The target was the molybdopterin synthase sulfur carrier subunit from Chloroflexota: MDPRHITVKVRFFGILEKYAGARLIVVDAPEGYSLKELLDKLEEINPPAYRDLLHQIPESQPFLRIMINDVLIHENDESPLTQDDVITLLPGISGG

The starting binder was a 125-residue nanobody: QVQLQESGGGLVQAGGSLRLSCAASGRTSSLYAMGWFRQAPGKEREFVATILLSGGISYYTDSVKGRFTISRDNAKNTVYLQMNSLKPDDTAVYYCAARVKPGGGIGLVKDYDYWGQGTQVTVSS

Modelled complex:
């Protein structure tokens, strides 16, 4: 059985490139995946320690900026991704 | 306690295709993901593709987009890398790799626990 899949790109900026081991990857995921579901799978691959490193600035507003096709998106977006979407992950710091 | 055995490498002309196989044996039920890295002469080992052994998600480095496909046969504990439209820049030793736990970087060599011995792929111009 070959369930339908979509292909999206993920760009890792800044320190995220170091922890992912890649600046840009292509993800082949089941059709219907949302941004949230994809981010959950990326977190399974990425070490928890890189999130801790991003938050080493004491109690600042550590966060992840997420864009889909250059539009800022909330990390809990449950709308399905579409073929050829480009997701950009940028680390954020307080005040940003 | 996991052994990985690669096969399918060889010499091919640019534009051609090859299919690599990686058979896993031993305590394979502990594996989280399997994938491929490659190392060209004088370069560091670099990520090519990884497939999660549950959930049907695959990841690729951008340079192989649309040309390489990673797949898995769960019944045989075997992962394949179908390589189409091969280019001379794809020439490298290709290594099968496996990781036991989630976490770590998708493209980080240090985060893969088991490695095969490598199979040479040579793409002539």
């Amino acid at each position: 059985m070959d369930p339908r899949h979509i292909t999206v790109k993920v760009r890792f900026f800044g320190i995220l490139e170091k922890y992912a081991g890649a600046r840009l990857i292509v993800v082949d995921a089941p059709e219907g995946y949302s941004l949230k579901e994809l981010l959950d799978k990326l977190e399974e691959i990425n070490p928890p320690a890189y999130r801790d490193l991003l938050h080493q600035i004491p109690e600042s507003q550590p966060f992840l900026r997420i864009m889909i096709n250059d539009v800022l998106i909330h990390e809990n977006d449950e709308s399905p991704l579409t073929q050829d979407d480009v997701i950009t992950l940028l680390p954020g710091i307080s005040g940003g | 306690q996991v052994q990985l055995q690669e096969s399918g490498g060889g010499l091919v002309q640019a534009g051609g295709s090859l299919r690599l196989s990686c058979a896993a044996s031993g305590r394979t039920s502990s594996l989280y993901a399997m994938g491929w890295f490659r190392q060209a002469p004088g370069k560091e080992r670099e990520f090519v593709a990884t497939i999660l052994l549950s959930g049907g998600i695959s990841y690729y480095t951008d340079s192989v987009k649309g040309r390489f496909t990673i797949s898995r046969d769960n019944a045989k504990n075997t992962v394949y890398l179908q390589m189409n439209s091969l280019k001379p820049d794809d020439t490298a030793v290709y290594y099968c790799a496996a990781r036991v736990k989630p976490g770590g970087g998708i493209g980080l060599v240090k985060d893969y626990d088991y490695w095969g011995q490598g199979t040479q792929v040579t793409v002539s111009s």

The site spanned a target strand (L24 to D28) and patches around A20 and E44. The binder's CDR2 and adjoining framework paired with the strand, CDR1 reached E44, and CDR3 touched both patches. Numbering is sequential along each chain, not by an antibody scheme. All structures and outcomes here were computed, and none was measured experimentally.

The first variant changed the binder's Y to N at position 32 and P to R at position 102. Both old residues touched target E44, the tyrosine through a hydrogen bond. It was predicted to engage the target about as strongly as the starting design, which remained the current lead. N32 bonded to E44's backbone and R102 rested against E44, apparently preserving both roles.

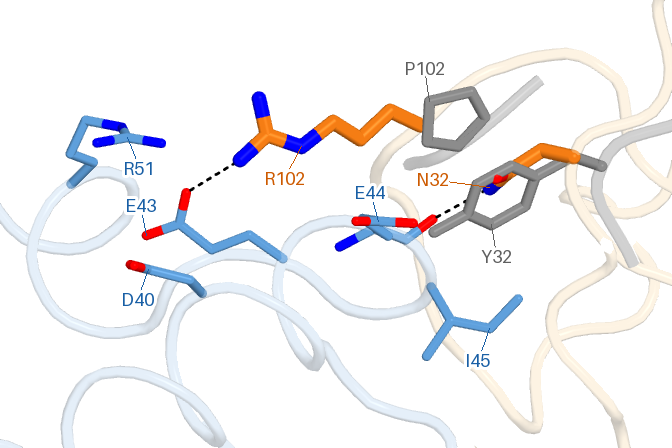
Replacements at 32 and 102 near target E44 and I45, with old side chains gray, new ones orange and target residues blue. Only one of the repeated predictions is pictured each time, with dashes for its possible hydrogen bonds; only those that persist from model to model count as bonds in the text.

Next came G to F at position 103 and L to A at position 108. G103 had made backbone hydrogen bonds with target E44 and I45, while L108 touched target G21. In the model, this binder underperformed the current lead. F103 met target P47 and P48 instead and A108 made little contact, so either loss may have mattered.

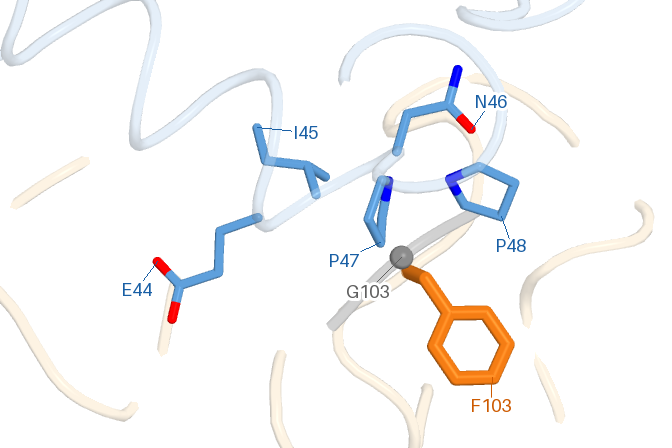
G to F at position 103, near target E44 to P48.

I to L at position 106 was paired with G to T at position 107. Both old backbones bonded to target A20, and I106 touched target I45. The prediction was a looser partner. T107 still bonded to A20, but L106 had no stable contact, suggesting a less secure CDR3.

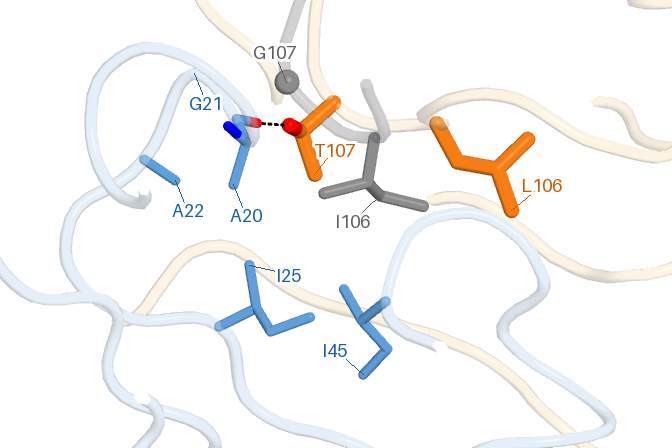
Replacements at 106 and 107 near target A20 and I45.

In CDR2, G to Q at position 56 accompanied Y to F at position 59. G56 had bonded to target H5, and Y59 lay against target I25, V27 and I45. The computed result was a gain in binding, and this became the current lead. Q56 only grazed the target, F59 kept the same neighbors, and binder L52 gained target K41. Dropping a hydroxyl may have suited this nonpolar patch, though neither replacement was tried alone.

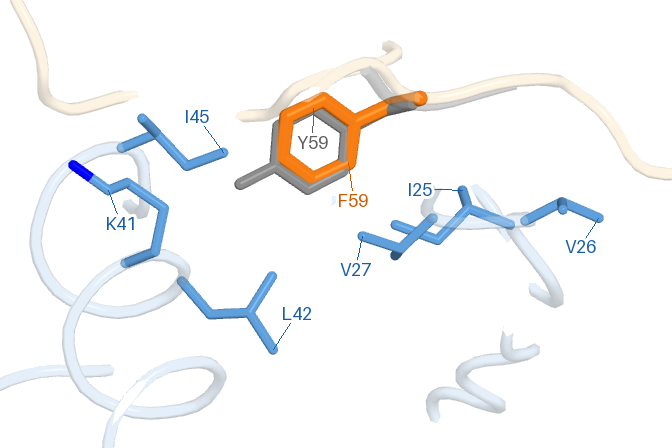
Y to F at position 59, near target I25, V27 and I45.

The next variant carried L to G at position 52 and L to F at position 108. L52 had touched target K41 and I45, and L108 target Y19 and G21. It was predicted to engage far less strongly than the current lead. G52 scarcely reached the target, F108 kept only G21, and binder Y32 lost its bond to target E44. Removing the leucine at 52 may have left a gap.

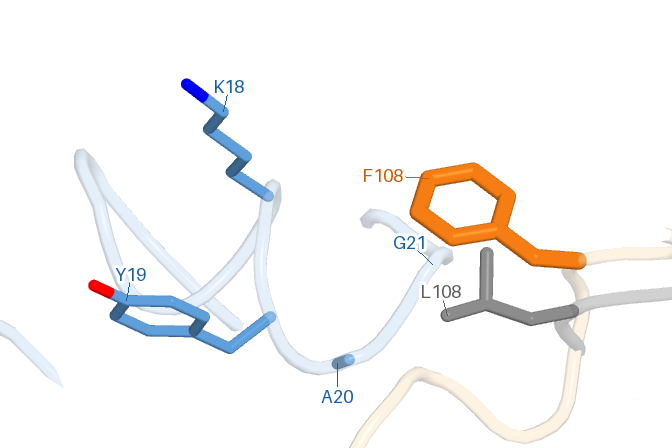
L to F at position 108, near target Y19 and G21.

I to Q at position 57 came with S to Y at position 58. I57 had contacted target V27, A29 and Y33, and S58's backbone paired with target D28. The modelled binder fell far short of the current lead. Y58 kept the pairing and touched target H5, while Q57 met only target K41, possibly being too polar for the old patch.

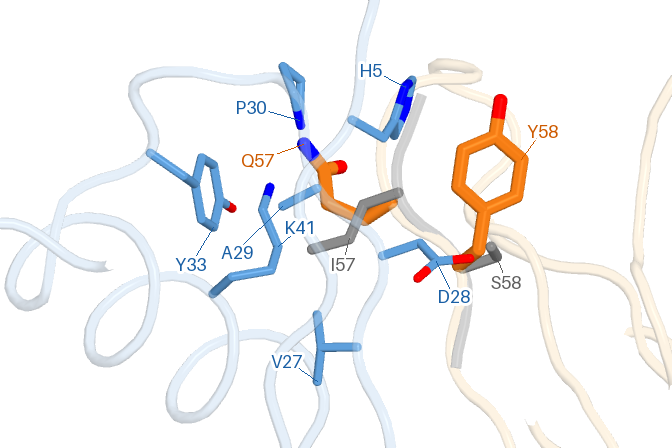
Replacements at 57 and 58 near target D28, Y33 and K41.

S to K at position 58 was then combined with G to V at position 105. S58 had paired with target D28, and G105 skimmed target Y19, A20, I45 and P47. A far looser partner was predicted. No reliable pose emerged, so contacts could not explain the result.

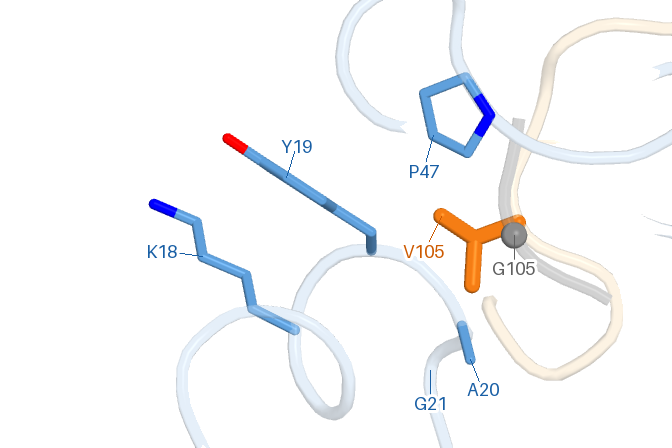
G to V at position 105, near target Y19, A20 and P47.

Y to F at position 32 accompanied G to P at position 105. Y32 had bonded to target E44 and touched I45, while G105 made only glancing contacts. The computed consequence was a large loss of binding. F32 kept the packing without the bond, and P105 pressed against target Y19 and A20. The missing hydroxyl or a stiffened loop could have been responsible.

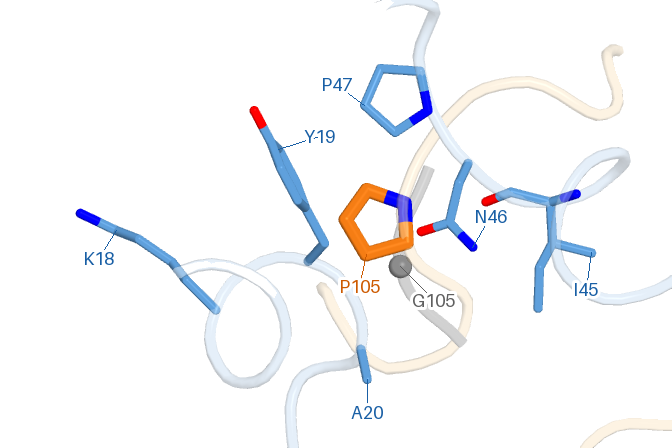
G to P at position 105, near target Y19 and A20.

Another variant combined Y to I at position 32 with G to A at position 103, where both old residues bonded to target E44. Its predicted engagement was about as strong as that of the current lead, which was retained. Both bonds disappeared, but binder R99 gained one to the backbone of target I45, perhaps compensating.

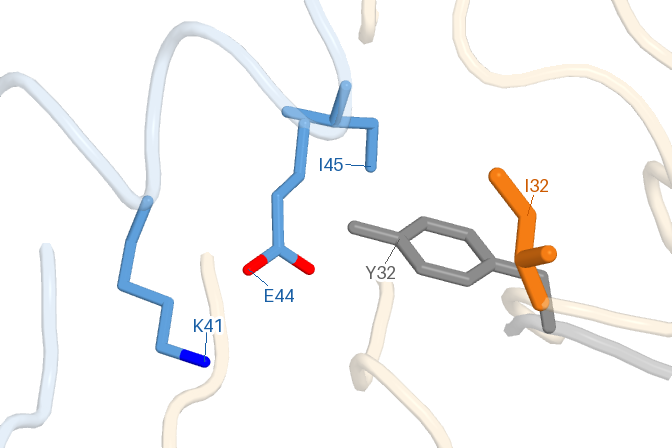
Y to I at position 32, near target E44 and I45.

Y to W at position 32 came with G to D at position 104. The old residues had bonded to target E44 and I45, respectively. In the model, this binder greatly underperformed the current lead. W32 lay against both without a hydrogen bond, and D104 only brushed target Y19 and N46. Losing two bonds with no substitute may have been the cost.

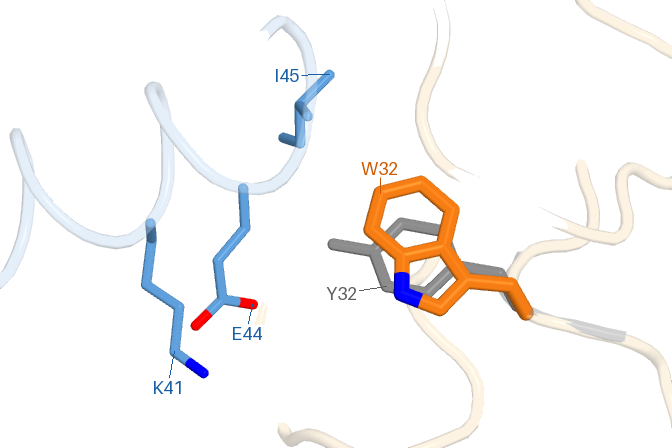
Y to W at position 32, near target E44 and I45.

Next were Q to S at position 56 and L to F at position 108. Q56 had grazed the target around H5 and P30, and L108 touched target Y19 and G21. The target was expected to find this a looser partner. S56 bonded to H5 and touched P30, but F108 lost Y19 and binder G107 lost its bond to target A20. The ring may have disturbed CDR3.

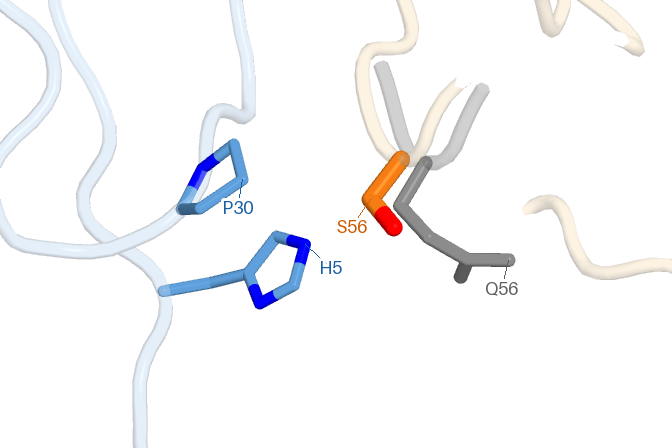
Q to S at position 56, near target H5 and P30.

I to V at position 57 was paired with F to T at position 59. I57 had touched target V27, A29 and Y33, and F59 target I25, V27 and I45. The modelled effect was a gain in binding, making this the current lead. V57 now met target L42, and T59 kept I25. Binder Y32 gained a bond to target E43's backbone and binder R99 settled against target E44, suggesting that the smaller side chains let the binder reseat.

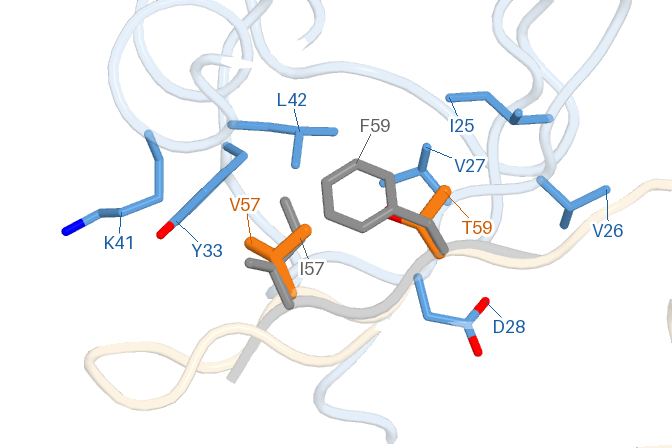
Replacements at 57 and 59 near target I25, V27 and L42.

The following variant carried Y to A at position 32 and I to L at position 106. Y32 had bonded to target K41, E43 and E44, while I106 bonded to target A20 and touched I25 and E44. Predicted engagement was far weaker than the current lead's. A32 had no lasting contact, L106 lost E44, and binder R99 lost its salt bridge to E44. The network around that glutamate had probably unravelled.

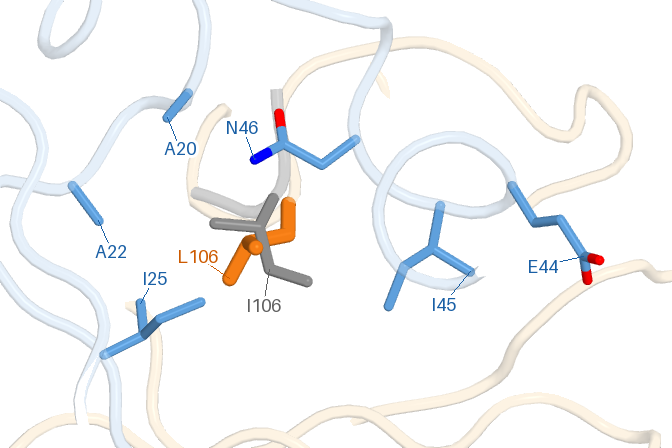
I to L at position 106, near target A20, I25 and E44.

R to G at position 99 accompanied L to Y at position 108. R99 had formed the salt bridge with target E44, and L108 rested on target A20 and G21. The binder was predicted to fall far below the current lead. Its pose was uncertain, leaving the removed charge as only a possible explanation.

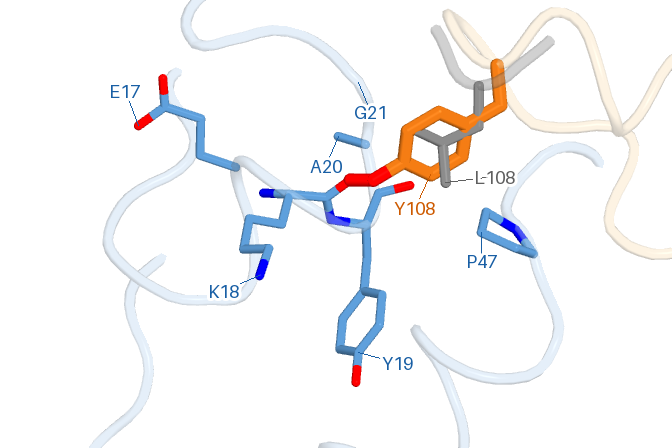
L to Y at position 108, near target A20 and G21.

V to I at position 57 and T to Y at position 59 restored the starting residues. V57 had touched target L42, and T59 target I25. The model made this a looser partner. I57 met target A29, Y33 and K41, Y59 added target V27, and CDR3 regained backbone bonds. However, binder Y32 lost target E43 and binder R99 lost its packing against E44, suggesting that the reseated arrangement was worth more.

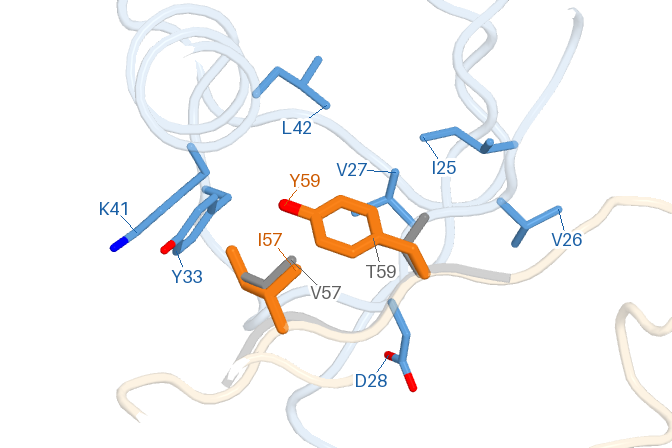
V to I at position 57 and T to Y at position 59, near target I25, Y33 and L42.

G to F at position 103 came with I to D at position 106. G103 had brushed target E43 and E44, and I106 contacted target A20, I25 and E44. Computed binding suffered a large loss, with no dependable pose. An aspartate might have been unwelcome between nonpolar I25 and acidic E44, although F103 had also appeared in an earlier losing variant.

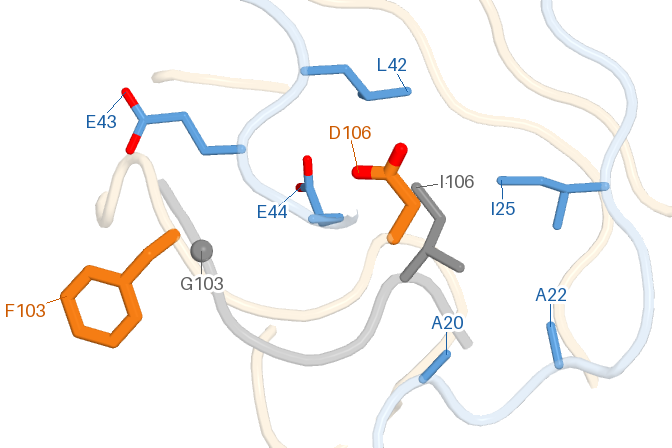
Replacements at 103 and 106, laid onto the earlier design's pose, near target I25 and E44.

P to R at position 102 was combined with I to L at position 106. P102 had touched target E43, and I106's side chain target I25 and E44. The variant was predicted to engage far less strongly than the current lead. R102 formed a salt bridge with E43, but L106 traded E44 for target I45, and binder V57, R99 and L108 lost packing. Those losses apparently outweighed the new charge pair.

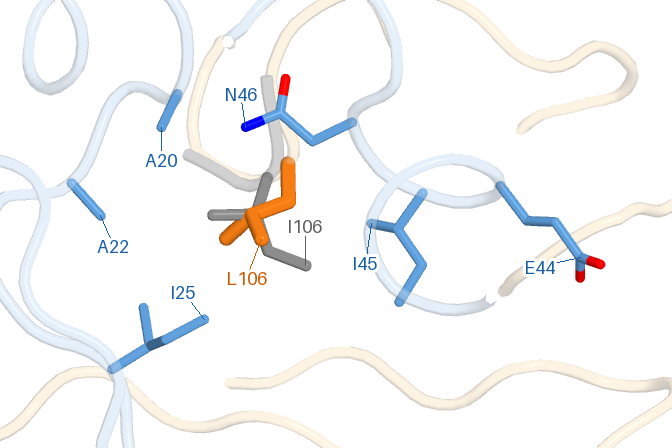
I to L at position 106, near target I25, E44 and I45.

R to K at position 99 was paired with I to L at position 106. Both old residues touched target E44, and I106 also held target A20 and I25. In the model, the binder lagged far behind the current lead. K99 made no stable contact and L106 touched only target I45. Lysine may have lacked arginine's reach, but its effect could not be separated from the leucine's.

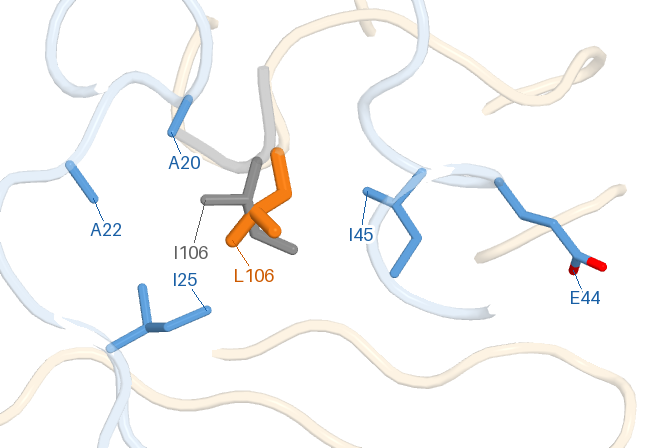
I to L at position 106, near target A20, I25 and I45.

The best design carried Q56, V57 and T59 and was predicted to bind far better than the start: QVQLQESGGGLVQAGGSLRLSCAASGRTSSLYAMGWFRQAPGKEREFVATILLSGQVSTYTDSVKGRFTISRDNAKNTVYLQMNSLKPDDTAVYYCAARVKPGGGIGLVKDYDYWGQGTQVTVSS

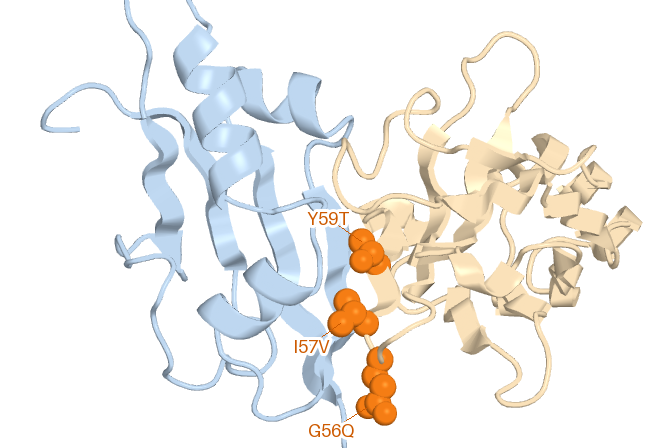
The final complex, with the target pale blue, the binder pale orange and side chains that differ from the start as orange spheres.

Overall, the predictions favored backbone pairing of binder S58 and Y60 with target D28 and V26, beside a salt bridge from binder D62 to target K9. Small, branched V57 and T59 did better together than larger pairs, with L52 and Q56 making contacts nearby. Around target E44, the favored binder offered a hydrogen-bonding tyrosine at 32, an arginine at 99 and a nonpolar isoleucine at 106. The backbones of 106 and 107 held target A20, with L108 alongside.

The predictions argued against leucine or aspartate at 106, replacing L108 or R99, trimming L52, enlarging S58, and adding side chains at glycines 104, 105 and 107. Before the reseating, position 32 had accepted N or I, 102 R, and 103 A. Because every variant carried two replacements, these preferences for single positions remain inferences.